The site on Pcc1, a subunit of the KEOPS complex, here from Halobacteriales, mixes charge with small nonpolar patches. Acidic loops lie beside a helix that exposes alanine, leucine and arginine, so a binder has to cover hydrophobic surface while leaving the neighbouring charges paired or in water.

Target sequence: MSRPHAATLVFDYADSTAARLVAASVEQELDDIEGDRTHATLTRSEASIEVRVTADDLTALRAGMNTWFSLVEVAESVAEV

The starting antibody Fv: VH: EVQLQESGPSLVKPSQTLSLTCSVTGVGRKLYIVNWIRKFPGNKFEYMGYIVNSGSTDYNPSLKSRISFTRDTSKNQFYLKLNSVTTEDTATYYCAIDTLPIWGAGTTVTVSS VL: DVVMTQSPVSLPVSLGDQASISCRSSQSLLHSNGNSFLHWFLQKPGQSPKLLIYKASNRESGVPDRFSGSGSGTDFTFKISRVEAEDLGVYFCFQDFHDPITFGGGTKLEIK

Modelled complex:
Amino acid sequence: MSRPHAATLVFDYADSTAARLVAASVEQELDDIEGDRTHATLTRSEASIEVRVTADDLTALRAGMNTWFSLVEVAESVAEV
Amino acid sequence: EVQLQESGPSLVKPSQTLSLTCSVTGVGRKLYIVNWIRKFPGNKFEYMGYIVNSGSTDYNPSLKSRISFTRDTSKNQFYLKLNSVTTEDTATYYCAIDTLPIWGAGTTVTVSS
Amino acid sequence: DVVMTQSPVSLPVSLGDQASISCRSSQSLLHSNGNSFLHWFLQKPGQSPKLLIYKASNRESGVPDRFSGSGSGTDFTFKISRVEAEDLGVYFCFQDFHDPITFGGGTKLEIK
Repeated sequence: MSRPHAATLVFDYADSTAARLVAASVEQELDDIEGDRTHATLTRSEASIEVRVTADDLTALRAGMNTWFSLVEVAESVAEV
Repeated sequence: EVQLQESGPSLVKPSQTLSLTCSVTGVGRKLYIVNWIRKFPGNKFEYMGYIVNSGSTDYNPSLKSRISFTRDTSKNQFYLKLNSVTTEDTATYYCAIDTLPIWGAGTTVTVSS
Repeated sequence: DVVMTQSPVSLPVSLGDQASISCRSSQSLLHSNGNSFLHWFLQKPGQSPKLLIYKASNRESGVPDRFSGSGSGTDFTFKISRVEAEDLGVYFCFQDFHDPITFGGGTKLEIK
């Protein structure tokens, strides 16, 4: 079950705590945002997080990227980073 | 001013569960991390893992089968449970916030018959 | 796990001397953004650990400027330009770049 379109969003932070806080907030949203046409996975390492978005088509990919970019921005605001 | 204070028993018997509390005051941020760290005799520190005040946890793989973290947000308290302790779990236990700028004073736990 | 090696284990000094402590990591702590995620703290007898230096060279708020850190990647140095009596205790490095967080074995600063 592979989707033909993918993008990786990378977010860098000042320290590992910032990355951990953002990741924790984003992970809560992963369970709540299950799209029929897109899928996302989160990886945290060092002082960065990666959100890998896969989608059925380019329109769905662009929408998924915008959604996850916005969610990460909200998580950053809550973590005050 | 952020303050952390550990509390719990000073003596636990082998095979029992160690239960500790970290009380946190003065944090002005909505989201933060409480880390658990222990110091063995001989100045050896071991990072045990963390809990976010929202409930997310991460554990050192060396302890993952025996340890759990929980919290009570209404009391600003964070809890550590370590199952099936042995004398090798004798240590001073600390909690610390975020990137470890501020630690509690620690609580010393001896595991002995 | 990343092994953190401190030297010396014990450092006897006279008041007013410079003190220098080495920390070496078994893996690079250098992020592509240029920061090394190596930190230093002090534990005085009977007291809580106190963070002094973060990300190799940055002094934590309220830490006197006689304390400094340097280095990158795998080799790091902590210095006290003029040791004062209040500086007694055990100094530790630690890294939070690789999971899990790991700590050096400590350097005991002793006044002669």

All structures here are computed, and whether a change helps or hurts binding is a prediction that no measurement has confirmed. Binder residues are marked HC (heavy chain) or LC (light chain) and numbered sequentially along each chain, while unmarked residues belong to the target. Each round makes one substitution in the reference, the best design so far.

In the starting model, the heavy chain meets the helix at T17, R20 and L21. The light chain covers the loops around A14 and E46, and LC D99 forms salt bridges with R20 and R44.

## Round 1: HC Y32Q

With HC Y32Q, in CDR-H1, the design is predicted to bind far worse. The tyrosine only grazes L21, yet the glutamine variant has no reliable placement on the target. So slight a contact hardly explains the loss, and the ring may instead support its own loop.

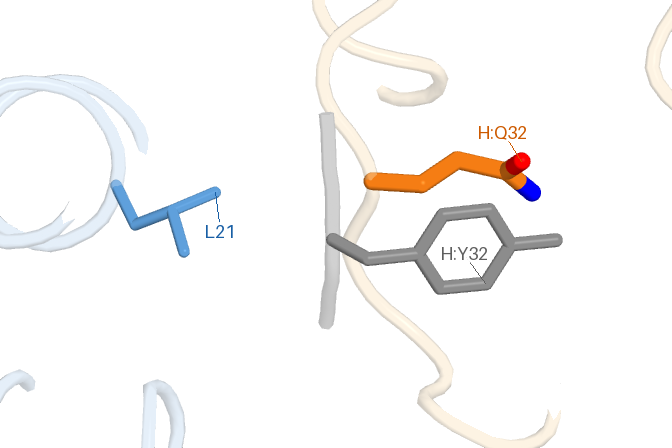
HC Y32Q near target L21, with the old side chain in gray, the new one in orange and target residues in blue. Dashes in these pictures mark polar contacts in a single prediction; the text follows the consensus of the predictions, so the two can differ.

## Round 2: HC I33W

HC I33W, the next position in CDR-H1, is expected to give a much weaker binder. Isoleucine rests against T17, R20 and L21, and with tryptophan the complex cannot be modelled confidently. The indole is probably too bulky for a position so close to the helix.

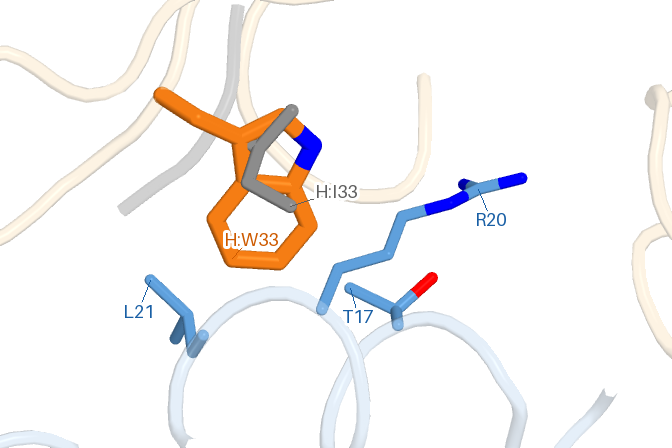
HC I33W with target T17, R20 and L21.

## Round 3: HC Y32M

The HC Y32M variant is predicted to bind far more weakly. Tyrosine's light touch on L21 again gives way to an uncertain binding mode. Methionine is nonpolar, so hydrophobicity alone seems unable to replace the ring. The starting design is still the reference.

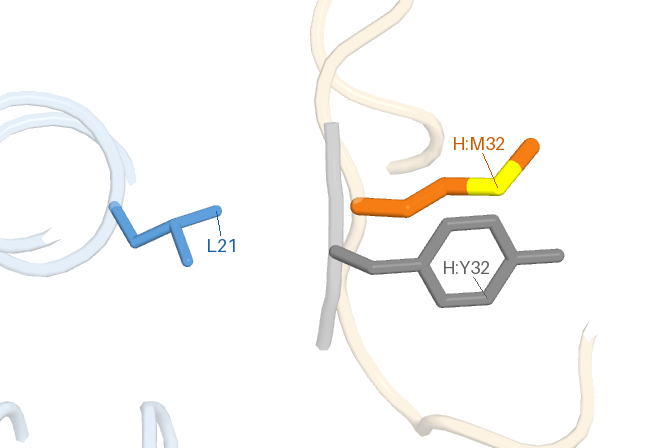
HC Y32M beside target L21.

## Round 4: LC F97V

LC F97V, in CDR-L3, leaves predicted binding about the same. Valine lies against E46 as phenylalanine does, which suggests that this contact needs no ring. LC H31 gains contact with A47 and LC N33 a hydrogen bond to the Y13 backbone, but with no net benefit the substitution is not kept.

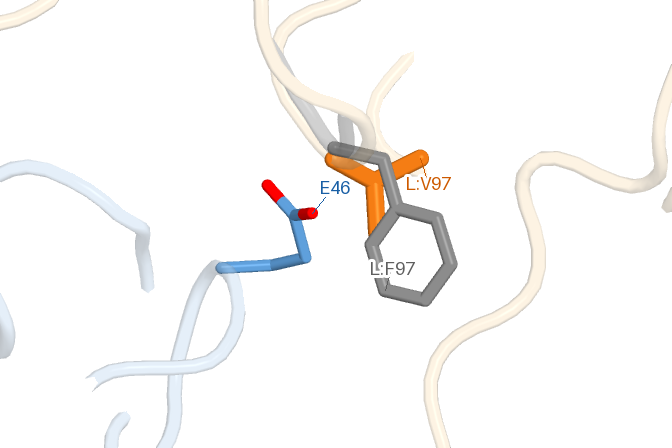
LC F97V next to target E46.

## Round 5: LC H31F

LC H31F, in CDR-L1, is predicted to bind better. Histidine contacts D12, whereas phenylalanine spans both D12 and A47. The larger, less polar ring plausibly covers the alanine methyl more effectively.

The gain comes even though HC L31 leaves V78, HC T99 leaves D15 and HC D98 loses its backbone hydrogen bond to T17. This design becomes the reference.

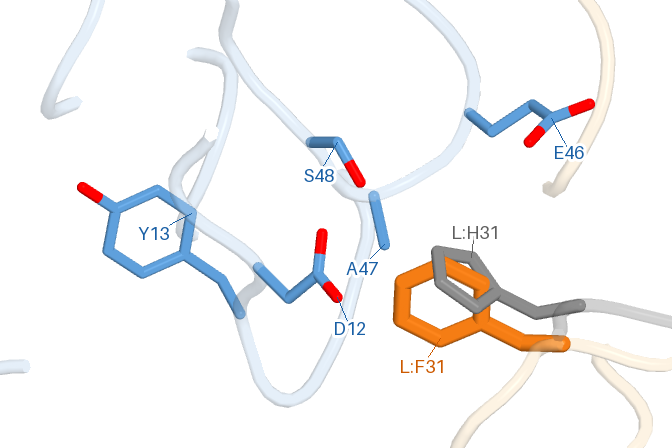
LC H31F with target D12, Y13, E46, A47 and S48.

## Round 6: LC F37V

LC F37V, also in CDR-L1, is expected to make a weaker binder. Phenylalanine lies over A14 and D15, while the valine variant yields no dependable model of the complex. A short, branched side chain probably cannot reach across this loop.

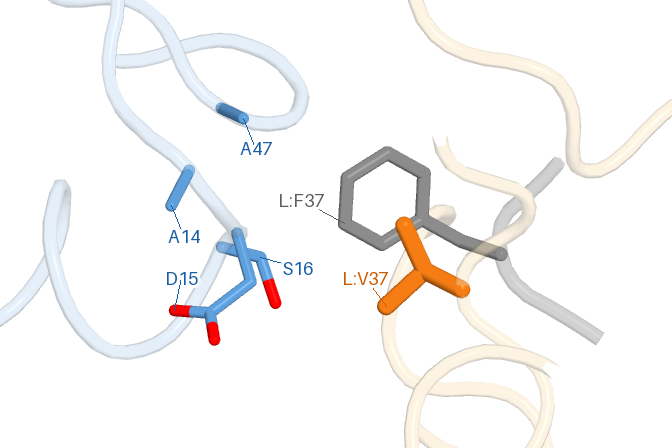
LC F37V with target A14, D15, S16 and A47.

## Round 7: LC D99E

Predicted binding is essentially unchanged by LC D99E in CDR-L3. Glutamate keeps the salt bridges that aspartate makes with R20 and R44, the flexible arginines presumably accommodating the extra methylene. The reference retains aspartate.

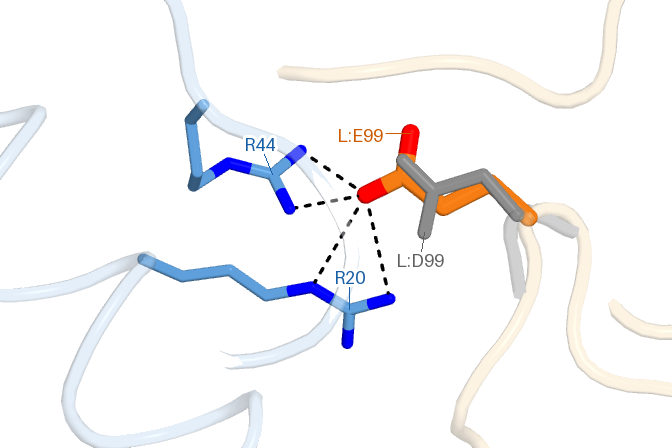
LC D99E with target R20 and R44.

## Round 8: HC D58M

With HC D58M, in CDR-H2, the design is predicted to bind about as well as the reference. Both side chains only skirt R44, so the charge appears to contribute little in this background. The substitution is set aside.

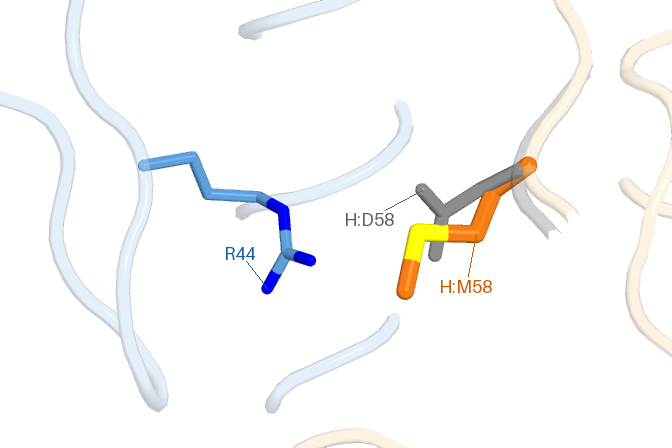
HC D58M near target R44.

## Round 9: HC S56F

HC S56F, in CDR-H2, is predicted to bind more tightly. Serine scarcely reaches A24 and E27, but phenylalanine settles against both. An alanine leaves room on a helix surface, and the ring likely fills it while covering the aliphatic part of the glutamate.

Nearby, HC L31 shifts from L21 to V78, and HC V52 takes up contact with L21. The new reference carries LC H31F and HC S56F.

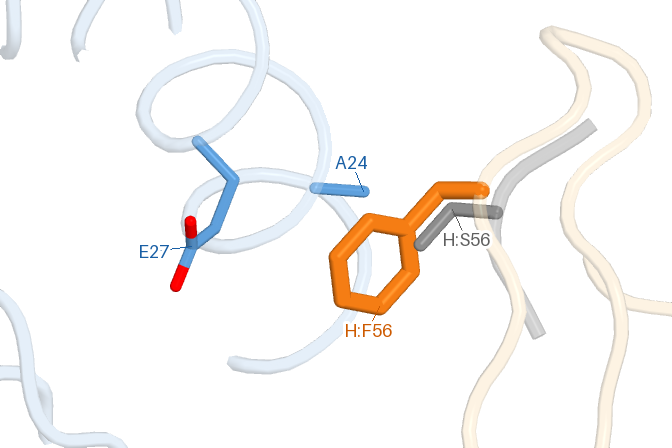
HC S56F with target A24 and E27.

## Round 10: LC F31N

The LC F31N variant is predicted to bind worse. Asparagine holds no lasting contact where the ring covers D12 and A47, probably because it is too small and polar. LC F37 also slips off S16, and added contacts from HC L31 to L21 and HC T99 to D15 do not make up the loss.

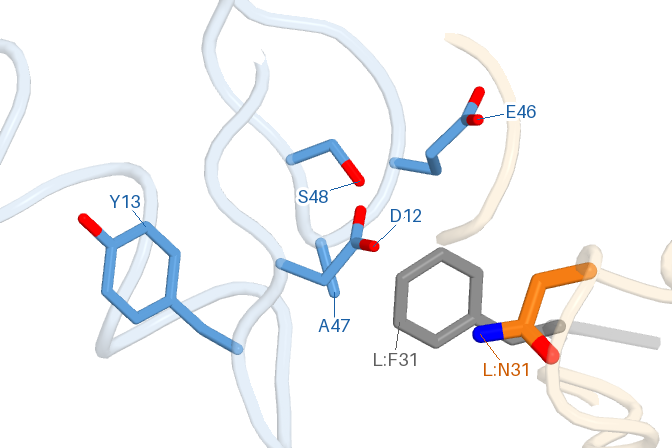
LC F31N with target D12, Y13, E46, A47 and S48.

## Round 11: LC F31V

LC F31V is expected to be a far weaker binder. Valine likewise fails to stay in touch with D12 and A47, and LC F37 again leaves S16. Since a small nonpolar residue also does poorly, the ring's reach and flat shape seem important. The contacts do not explain why valine fares worse than asparagine.

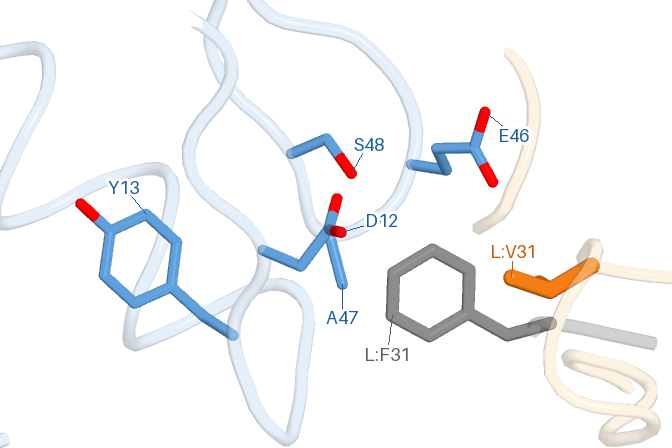
LC F31V with target D12, Y13, E46, A47 and S48.

## Round 12: HC Y32M

On the current reference, HC Y32M is again predicted to bind far worse. This time the complex can be modelled, with methionine brushing L21 just as tyrosine does and LC F37 losing S16. These small differences leave the penalty unexplained, though it fits a structural role for the tyrosine within the antibody.

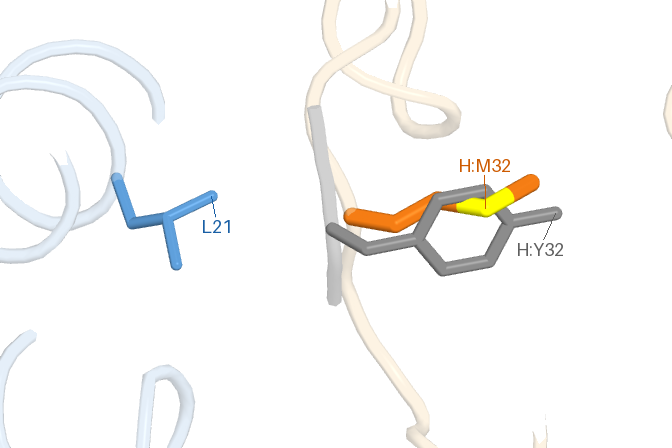
HC Y32M close to target L21.

## Round 13: LC D96S

With LC D96S, in CDR-L3, the design is predicted to bind more weakly. Aspartate hydrogen-bonds to S16 through both backbone and side chain, and serine keeps only the backbone bond. A carboxylate is a strong acceptor and suits the start of a helix, which may account for the difference.

LC F37 also loses S16. HC K30 gains contact with V78 and HC T99 a hydrogen bond to T17, but these do not compensate.

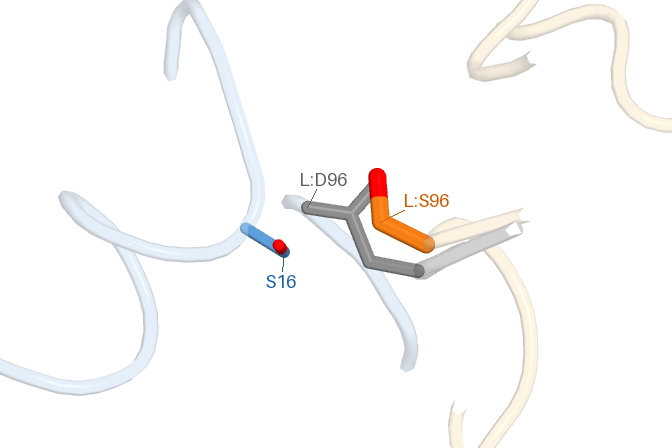
LC D96S next to target S16.

## Round 14: LC F37Y

LC F37Y is predicted to bind worse. Phenylalanine touches D15, S16 and A47 in this reference. Tyrosine lies on A14 and D15 and hydrogen-bonds to the A14 backbone, while LC D96 loses its side-chain bond to S16. The hydroxyl seems to reposition the ring, buying its new bond at the expense of the surrounding fit.

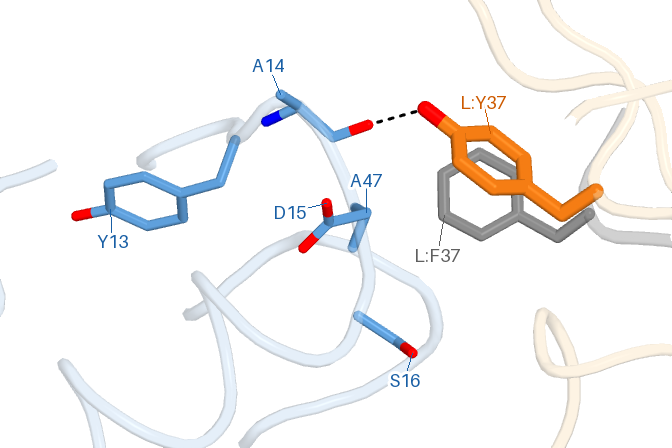
LC F37Y with target Y13, A14, D15, S16 and A47.

## Round 15: LC F97L

LC F97L is expected to give a stronger binder. Leucine preserves both the packing against E46 and the main-chain hydrogen bond with it, so the differences lie elsewhere. LC F31 now reaches E46, HC L31 meets L21 and HC T99 meets D15, although LC F37 leaves S16.

Leucine may let its neighbours settle closer than phenylalanine does while filling more space than valine, which was neutral in an earlier background. The substitution joins the reference.

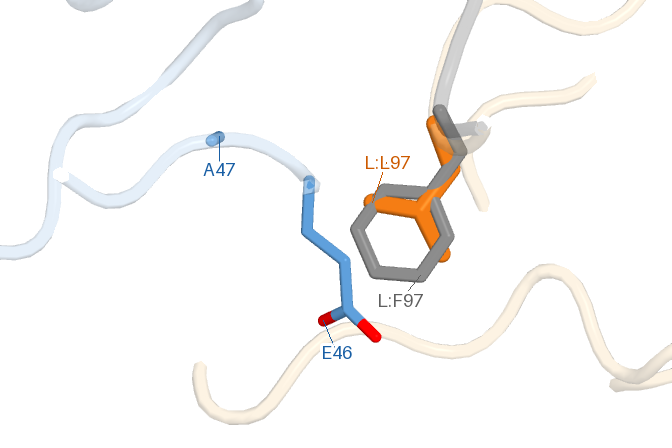
LC F97L with target E46 and A47.

## Round 16: LC F37L

The LC F37L variant is predicted to bind more weakly. Phenylalanine rests on D15 and A47, whereas leucine only skims A14, D15 and S16. HC T99 loses its packing on D15 and T17, and LC D96 its packing on S16, although they gain hydrogen bonds to T17 and S16 respectively and HC V52 reaches A24.

Together with valine and tyrosine, this suggests that the position needs a flat ring without a hydroxyl. The reference stands.

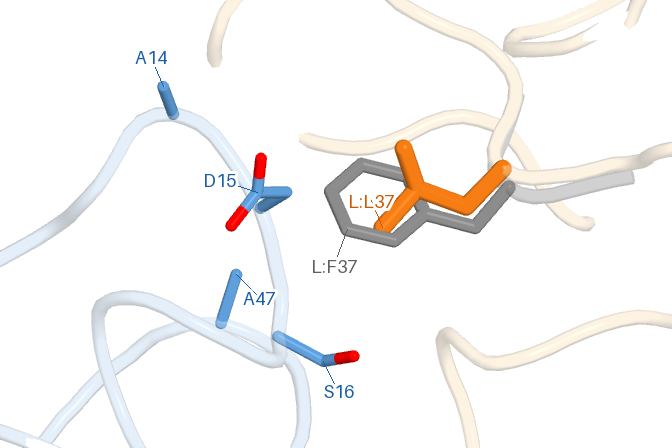
LC F37L with target A14, D15, S16 and A47.

## The resulting design

The best design combines LC H31F, HC S56F and LC F97L. It is predicted to bind far better than the starting antibody, and its interface is modelled with confidence.

Final sequence: VH: EVQLQESGPSLVKPSQTLSLTCSVTGVGRKLYIVNWIRKFPGNKFEYMGYIVNSGFTDYNPSLKSRISFTRDTSKNQFYLKLNSVTTEDTATYYCAIDTLPIWGAGTTVTVSS VL: DVVMTQSPVSLPVSLGDQASISCRSSQSLLFSNGNSFLHWFLQKPGQSPKLLIYKASNRESGVPDRFSGSGSGTDFTFKISRVEAEDLGVYFCFQDLHDPITFGGGTKLEIK

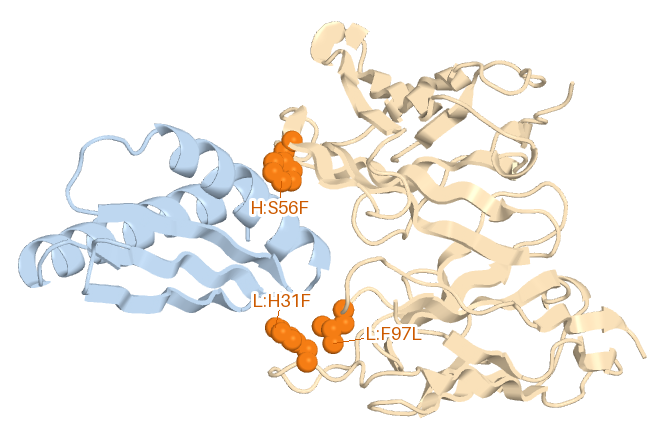
The whole final complex, with the target in pale blue, the binder in pale orange and the side chains that differ from the start as orange spheres.

## What the predictions favor

On the helix, the predictions favor nonpolar side chains sized to the available space: isoleucine at HC 33 against T17, R20 and L21, and phenylalanine at HC 56 over A24 and E27. Tyrosine at HC 32 is worth keeping despite its marginal contact. Over the loops, they favor phenylalanine at LC 31 for D12, E46 and A47, phenylalanine at LC 37 for D15 and A47, and leucine at LC 97 beside E46.

Among the polar contacts, aspartate at LC 96 suits S16, and either acid at LC 99 pairs with R20 and R44. HC D58 also forms a salt bridge with R44 in the final model, though it was replaceable earlier. The backbone bond from HC T99 to T17 and the bond from LC K55 to the A14 backbone appear in both the starting and final models, but neither position was varied.

The changes to avoid are tryptophan at HC 33, loss of the ring at HC 32, LC 31 or LC 37, a hydroxyl on the LC 37 ring, and serine in place of the LC 96 carboxylate.